Shaping a nanobody against a stress responsive barrel protein

The target is a stress responsive alpha/beta barrel protein from Prolixibacter, or possibly one domain of it. The site is a mostly helical surface bordered by strands, with hydrophobic side chains lying among charged ones.

Target sequence: MINHTVLFKMKDFDSSSAKKEAIEKLTAALLNLKNEISELKHIEVNQHYTLDAPSFDICLVTHFENIDDLDVYRVHPEHLKVIDLVKELTTERAAVDFNF

Starting nanobody (VHH) sequence: QVQLQESGGGLVMTGGSLRLSCAVSGRTVSDLTMAWFRQAPGKEREFVSGMFGRTGISYSADSVKDRFTISRDKTKNTVYLQMNSLKPEDTAVYYCAADSSGSIDALIFEEDYDYWGQGTQVTVSS

Predicted complex (target, then binder):
Amino acid sequence: MINHTVLFKMKDFDSSSAKKEAIEKLTAALLNLKNEISELKHIEVNQHYTLDAPSFDICLVTHFENIDDLDVYRVHPEHLKVIDLVKELTTERAAVDFNF
Amino acid sequence: QVQLQESGGGLVMTGGSLRLSCAVSGRTVSDLTMAWFRQAPGKEREFVSGMFGRTGISYSADSVKDRFTISRDKTKNTVYLQMNSLKPEDTAVYYCAADSSGSIDALIFEEDYDYWGQGTQVTVSS
């Protein structure tokens, strides 16, 4: 199987409540992908244990049967909508893909 | 260094067909994510069609998905855009783009591509 793990760093927000709201919005959009994309076999979305993280704010873990299914997921219309949201709300992204 | 050279543009009547070519040098097409973008006069450059090199999985914009097909020839190290049922609104400069980093999450964003061709003009007349 393929593990696709992604870290996101949120943009600066006017307040802690604005940042919390943005994290919740992105988390909900990410988790909803499981309902829409059959190639997505598993999803976890977790946030840093404090809101003022000096590093990345969100960890996304996803599982796919193979690399073809990961690329089908990447071009899926629902995933493209989430990528638009990612570009709106985040400033940094890092990813690693590995077999397990 | 990756170099991209487009060809195959020209003047065509509405309903006609063209095939654009993008000759790739410096890297194997299978190691690249490749895409076609276009820019009509007075408009922003927009995504047309793209392909992940490793898998060959492709995606085309909704406006062209039934008419345009991206493909490649690994032997010639070339990417193609087959354009069928052409319309006047397809008139644009067409660009071939490549990402060599392997880090693209989605095919559609022009800022994710690090190599660009010079473009080839496609003009569709009524």
């Amino acid at each position: 199987m393929i593990n696709h793990t992604v870290l996101f760093k949120m943009k600066d927000f006017d307040s802690s409540s604005a940042k919390k709201e943005a994290i919740e919005k992105l988390t909900a959009a990410l988790l909803n992908l499981k309902n829409e994309i059959s190639e997505l076999k598993h999803i976890e979305v977790n946030q840093h244990y404090t809101l003022d993280a000096p590093s990345f704010d969100i960890c996304l873990v996803t599982h796919f049967e193979n690399i073809d299914d990961l690329d089908v997921y990447r071009v899926h219309p629902e995933h493209l909508k989430v990528i638009d949201l990612v570009k709106e709300l985040t400033t940094e992204r890092a990813a690693v893909d590995f077999n397990f | 260094q990756v170099q991209l050279q487009e060809s195959g543009g020209g003047l065509v009547m509405t309903g006609g067909s063209l095939r654009l070519s993008c000759a790739v040098s410096g890297r194997t097409v299978s190691d690249l994510t490749m895409a076609w973008f276009r820019q009509a006069p007075g408009k922003e450059r927009e995504f047309v069609s793209g392909m992940f090199g490793r898998t060959g999985i492709s995606y085309s914009a909704d406006s062209v998905k039934d008419r345009f097909t991206i493909s490649r020839d690994k032997t010639k190290n070339t990417v193609y855009l087959q354009m069928n049922s052409l319309k006047p609104e397809d008139t644009a400069v067409y660009y071939c783009a490549a990402d060599s980093s392997g880090s693209i999450d989605a095919l559609i964003f022009e800022e994710d591509y690090d190599y660009w061709g010079q473009g080839t003009q496609v003009t569709v007349s009524s």

All structures and binding outcomes here are computer predictions, not measurements. Residues are numbered sequentially along each chain, not by an antibody scheme.

Two binder loops make the starting interface. In CDR2, F52, T55, I57 and Y59 cover the target's I67, D68, D71, V72, R74, V75 and L80. In CDR3, D105 and E111 form salt bridges with the target's R93 and K87 respectively, while L107, I108 and F109 rest on the helical surface. Each variant is made from, and compared with, the best design so far, called the working design.

What does I to Q at position 104 do to binding strength? It is predicted to stay about the same. This CDR3 isoleucine only grazes the target's R74. Glutamine makes a backbone hydrogen bond with that residue, and the binder's R54 settles against the target's I67, but the extra contacts bring no clear benefit. The working design stays as it is.

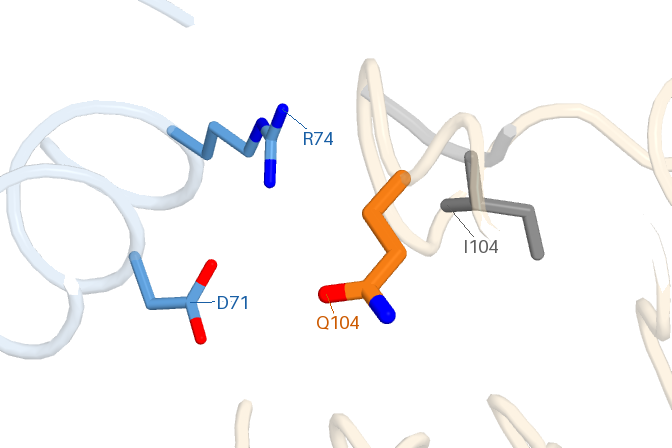
I to Q at position 104, with the old side chain gray, the new one orange, and the target's D71 and R74 blue. Here and below, any dashes link polar atoms that lie close in one sampled model; the discussion ignores those that don't recur across predictions.

Is predicted binding up, down or flat after E to R at position 111? Down. The CDR3 glutamate pairs with the target's K87. Arginine still touches that lysine but puts one positive charge beside another, probably turning attraction into repulsion. E111 stays.

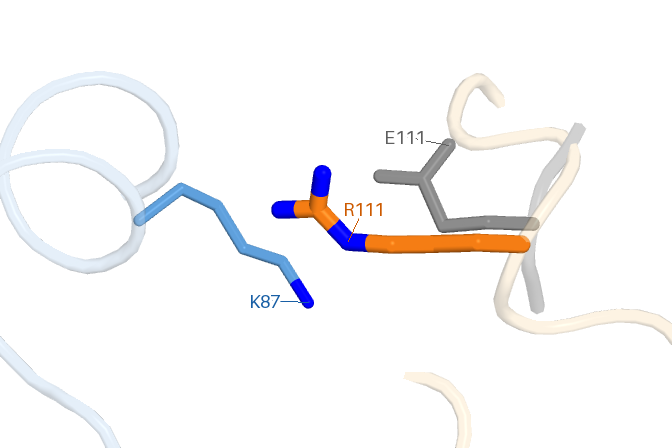
E to R at position 111, with the target's K87.

Would S to F at position 58, together with S to T at position 103, hurt the binder's grip? No, the pair is predicted to improve it. In CDR2, F58 brushes the target's V75, where serine had no lasting contact. In CDR3, T103 keeps the backbone hydrogen bond to the target's R93. The binder's R54, I57 and A106 also gain packing against the target's I67, V75 and I83, which suggests that both loops sit more snugly. Neither substitution can be credited alone, and both enter the working design.

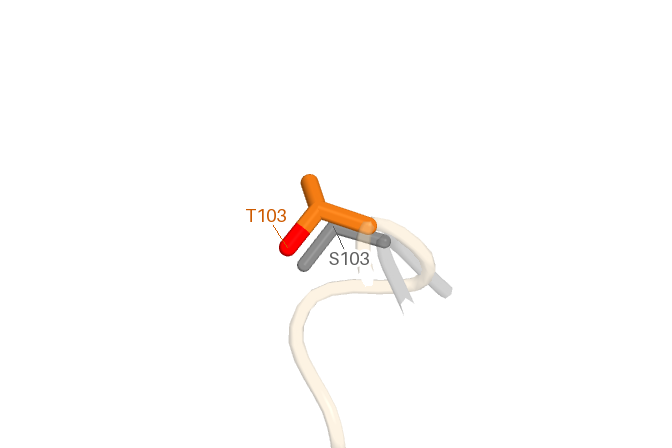
S to T at position 103, with no target residue near enough to draw.

Would D to S at position 105 make the binder better? Probably not; the prediction is worse. In the working design, this CDR3 aspartate forms salt bridges with the target's R74 and R93 and a hydrogen bond with its H79. Short, neutral serine hardly reaches them. The binder's D112 switches to the target's R93, but the salt bridges to the target's K87 and the backbone bond from the binder's T103 are lost. The negative charge appears to anchor the loop, and D105 stays.

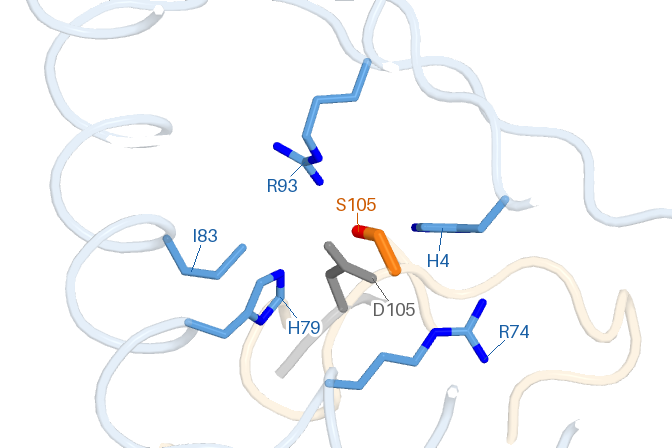
D to S at position 105, with the target's H4, R74, H79, I83 and R93.

How does F to L at position 52 affect binding strength? Predicted strength falls sharply. The CDR2 phenylalanine lies against the target's D71, R74 and V75. Leucine loses the arginine, and the binder's T55 and D105 lose packing on the target's I67 and R93. A broad aromatic ring probably fills this spot in a way that a smaller, branched side chain cannot. F52 is kept.

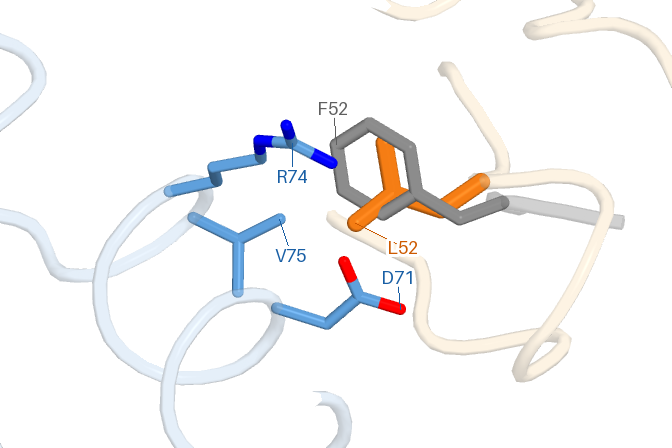
F to L at position 52, with the target's D71, R74 and V75.

Does predicted binding go up, down or stay flat with F to L at position 58 and D to S at position 105? It goes down. L58 skims the target's V75 much as phenylalanine does. Serine this time hydrogen bonds to the target's R93, but it cannot form the aspartate's salt bridges. Since S105 also does worse alone, it is the likelier cause. Neither substitution is kept.

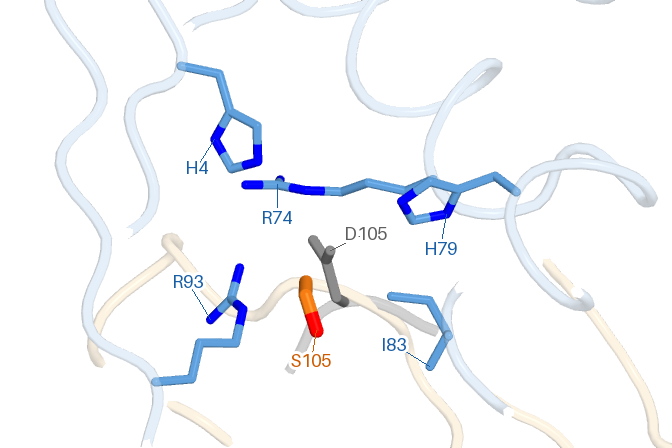
D to S at position 105, among the target's H4, R74, H79, I83 and R93.

Would I to H at position 108 hurt the binder's hold on the target? No, it is expected to improve it. This CDR3 isoleucine began against the target's L80 but has no stable contact in the working design. Histidine offers a polar ring that hydrogen bonds to the target's D84. The binder's T103 and I104 also gain backbone bonds to the target's R74, though its D105 loses some packing. Giving D84 a partner plausibly steadies the loop, and H108 joins the working design.

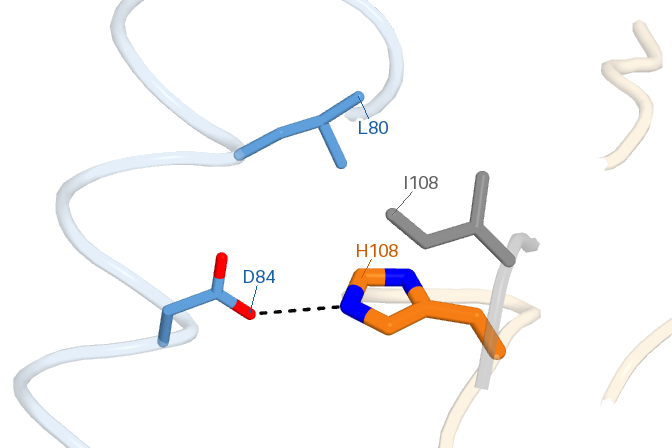
I to H at position 108, with the target's L80 and D84.

Would R to Q at position 54 improve the binder? Probably not; predicted binding looks unchanged. The CDR2 arginine has no firm contact at this stage, and glutamine only brushes the target's I67, so little seems to be lost or gained. R54 remains.

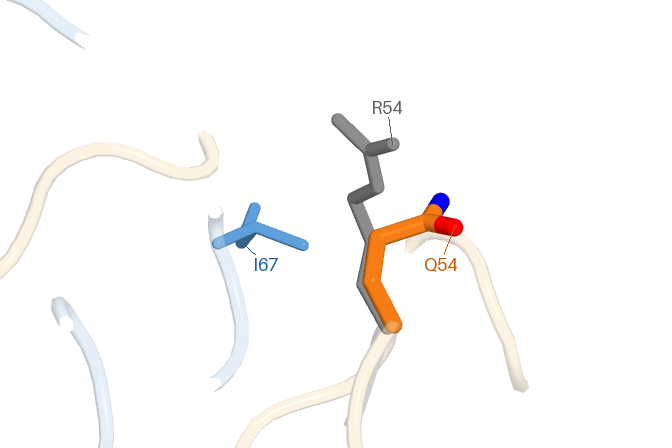
R to Q at position 54, with the target's I67.

What is the impact of Y to L at position 59? Predicted binding strength increases. Both side chains sit in CDR2 against the target's V75 and L80, and compact, nonpolar leucine may fit that hydrophobic patch better. Other changes are mixed: the binder's D105 regains packing on the target's R93, while its F52 leaves the target's V75 and its T103 loses the bond to R74. L59 is carried forward.

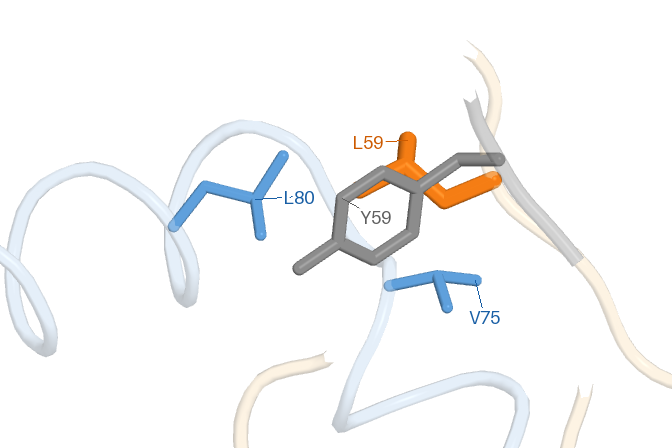
Y to L at position 59, with the target's V75 and L80.

Is modelled binding up, down or flat after Y to M at position 113? Down. Neither residue holds a contact with the target, yet CDR3 rearranges. Its H108 gains contacts, while T103, I104 and D105 lose hydrogen bonds to the target's R93, R74 and H4. The tyrosine may support the loop's shape, and it stays.

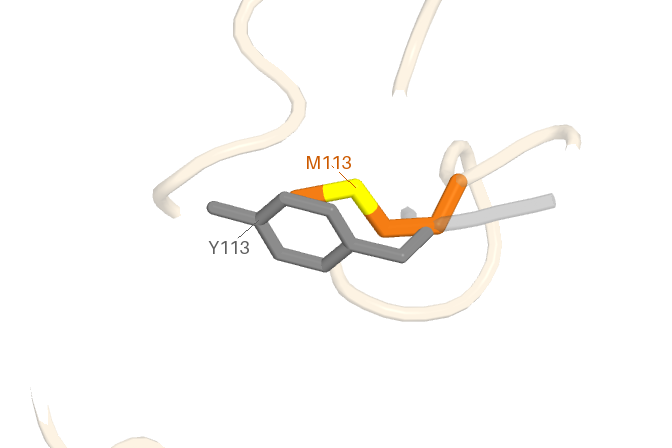
Y to M at position 113, with no target residue near enough to draw.

Would L to V at position 32, with L to Y at position 59, hurt the binder's grip? Yes, predicted binding is much weaker. Position 32, in CDR1, makes no lasting target contact with either residue, and Y59 covers the target's V75 and L80 as leucine does. Undoing the earlier gain at position 59 probably contributes, but the contacts do not explain so large a drop. Both leucines stay.

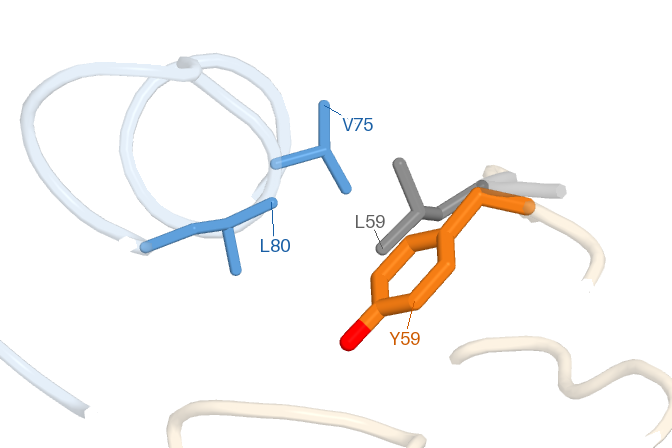
L to Y at position 59, with the target's V75 and L80.

Would S to G at position 101 make a better binder? Probably not; it is predicted to be worse. Neither residue has a steady partner on the target, but the binder's H108 loses its hydrogen bond to the target's D84. Glycine allows more backbone motion and may loosen CDR3. S101 is retained.

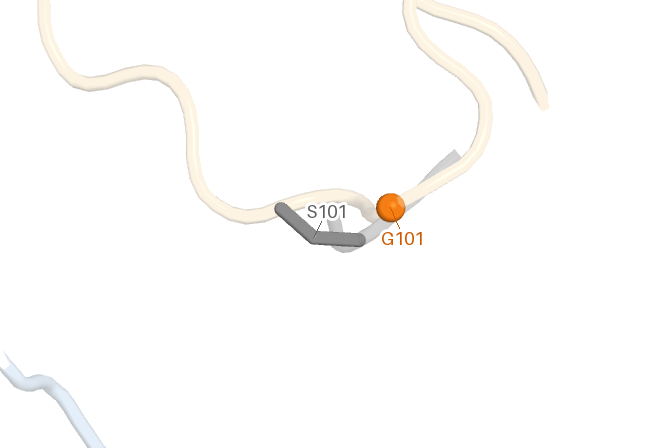
S to G at position 101, with no target residue near enough to draw.

How do T to H at position 55 and L to Q at position 59 affect binding strength? The predicted loss is large. T55 nestles against the target's I67, D68 and D71 and hydrogen bonds to the last, while L59 covers the hydrophobic patch. The variant cannot be placed reliably on the target, so its contacts are unknown. Histidine may be too bulky or glutamine too polar, but their effects cannot be separated. Neither is adopted.

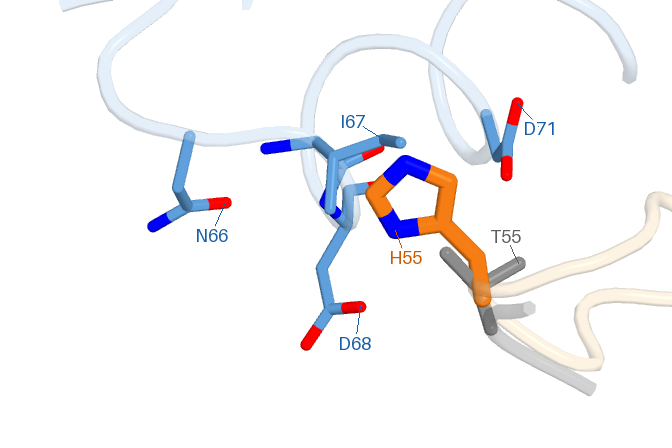
T to H at position 55, with the variant laid onto the earlier design's pose beside the target's N66, I67, D68 and D71.

Is predicted binding up, down or flat with G to R at position 102 and T to K at position 103? Down. Glycine lightly touches the target's R74 and D97, whereas arginine finds no stable partner. K103 keeps the backbone bond to the target's R93, but the binder's I104 loses its bond to R74. Added bulk or positive charge near these target arginines may displace CDR3. The working design is unchanged.

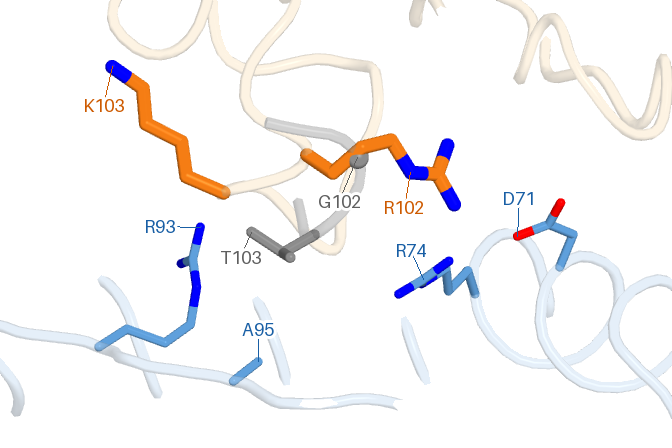
G to R at position 102 and T to K at position 103, with the target's D71, R74, R93 and A95.

Would R to Q at position 54 hurt the grip of the present working design? No, predicted binding holds steady. Arginine now rests on the target's I67, and glutamine does the same, so this contact seems not to need a charge. R54 stays.

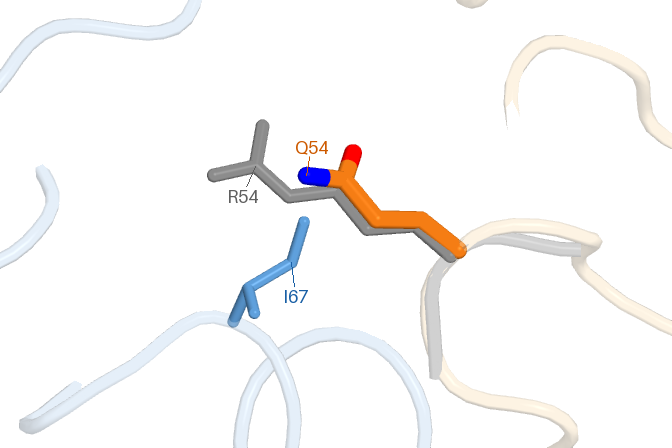
R to Q at position 54, beside the target's I67.

Would D to E at position 99 make the binder better? Probably not; the prediction is about the same. The substitution lengthens a CDR3 side chain while preserving its charge, and neither version engages the target. D99 remains.

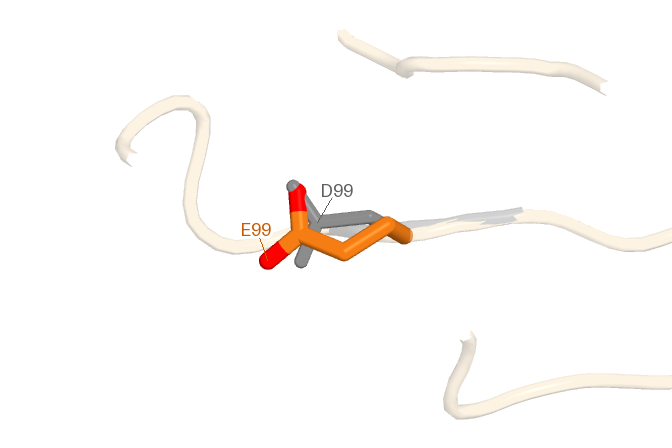
D to E at position 99, with no target residue near enough to draw.

What does L to K at position 59 do to binding strength? It is predicted to decrease. Lysine still lies against the target's V75 and L80, so the partners are the same. The likely cost is bringing a charged group, which prefers water, to a hydrophobic patch. L59 is kept.

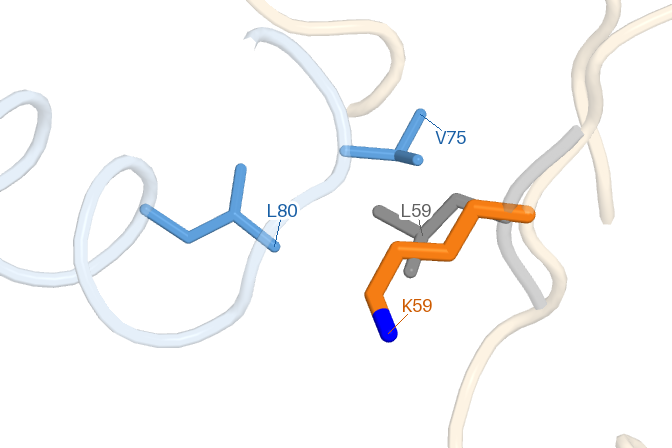
L to K at position 59, with the target's V75 and L80.

Is computed binding up, down or flat after T to E at position 103? Down. The backbone bond to the target's R93 survives, but glutamate adds no salt bridge, and the binder's I104 loses its bond to the target's R74. That bond also disappears in the variant carrying K103, so side chain length or shape may matter more here than charge. T103 stays.

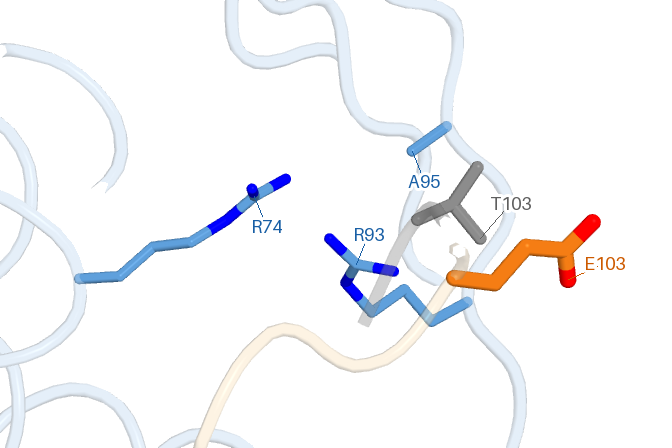
T to E at position 103, with the target's R74, R93 and A95.

The best design overall carries S to F at position 58, Y to L at position 59, S to T at position 103 and I to H at position 108. It is predicted to bind far better than the starting nanobody, and its interface is modelled with confidence.

Final sequence: QVQLQESGGGLVMTGGSLRLSCAVSGRTVSDLTMAWFRQAPGKEREFVSGMFGRTGIFLSADSVKDRFTISRDKTKNTVYLQMNSLKPEDTAVYYCAADSSGTIDALHFEEDYDYWGQGTQVTVSS

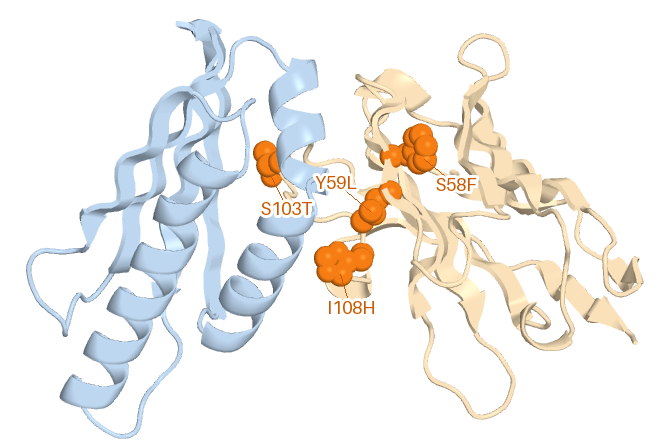
The final complex, with the target pale blue, the binder pale orange, and the side chains that differ from the start as orange spheres.

Against this target, the predictions favor a CDR2 that fits closely on the helical surface: an aromatic ring at position 52, and leucine at position 59 over the target's V75 and L80. The binder's T55, I57 and F109 supply further packing, though none is tested alone, and F58 is supported only alongside T103. In CDR3, the predictions favor complementary polar groups: aspartate at position 105 between the target's R74 and R93, histidine at 108 for its D84, and glutamate at 111 for its K87. A compact threonine at 103 seems to suit the loop's backbone hydrogen bonds.

Binder positions 54 and 99 tolerate the substitutions tried. The predictions disfavor losing the ring at 52, placing lysine at 59, removing or reversing the paired negative charges, and putting long charged side chains around 102 and 103. They also favor keeping S101 and Y113, which appear to hold CDR3 in shape without steadily touching the target.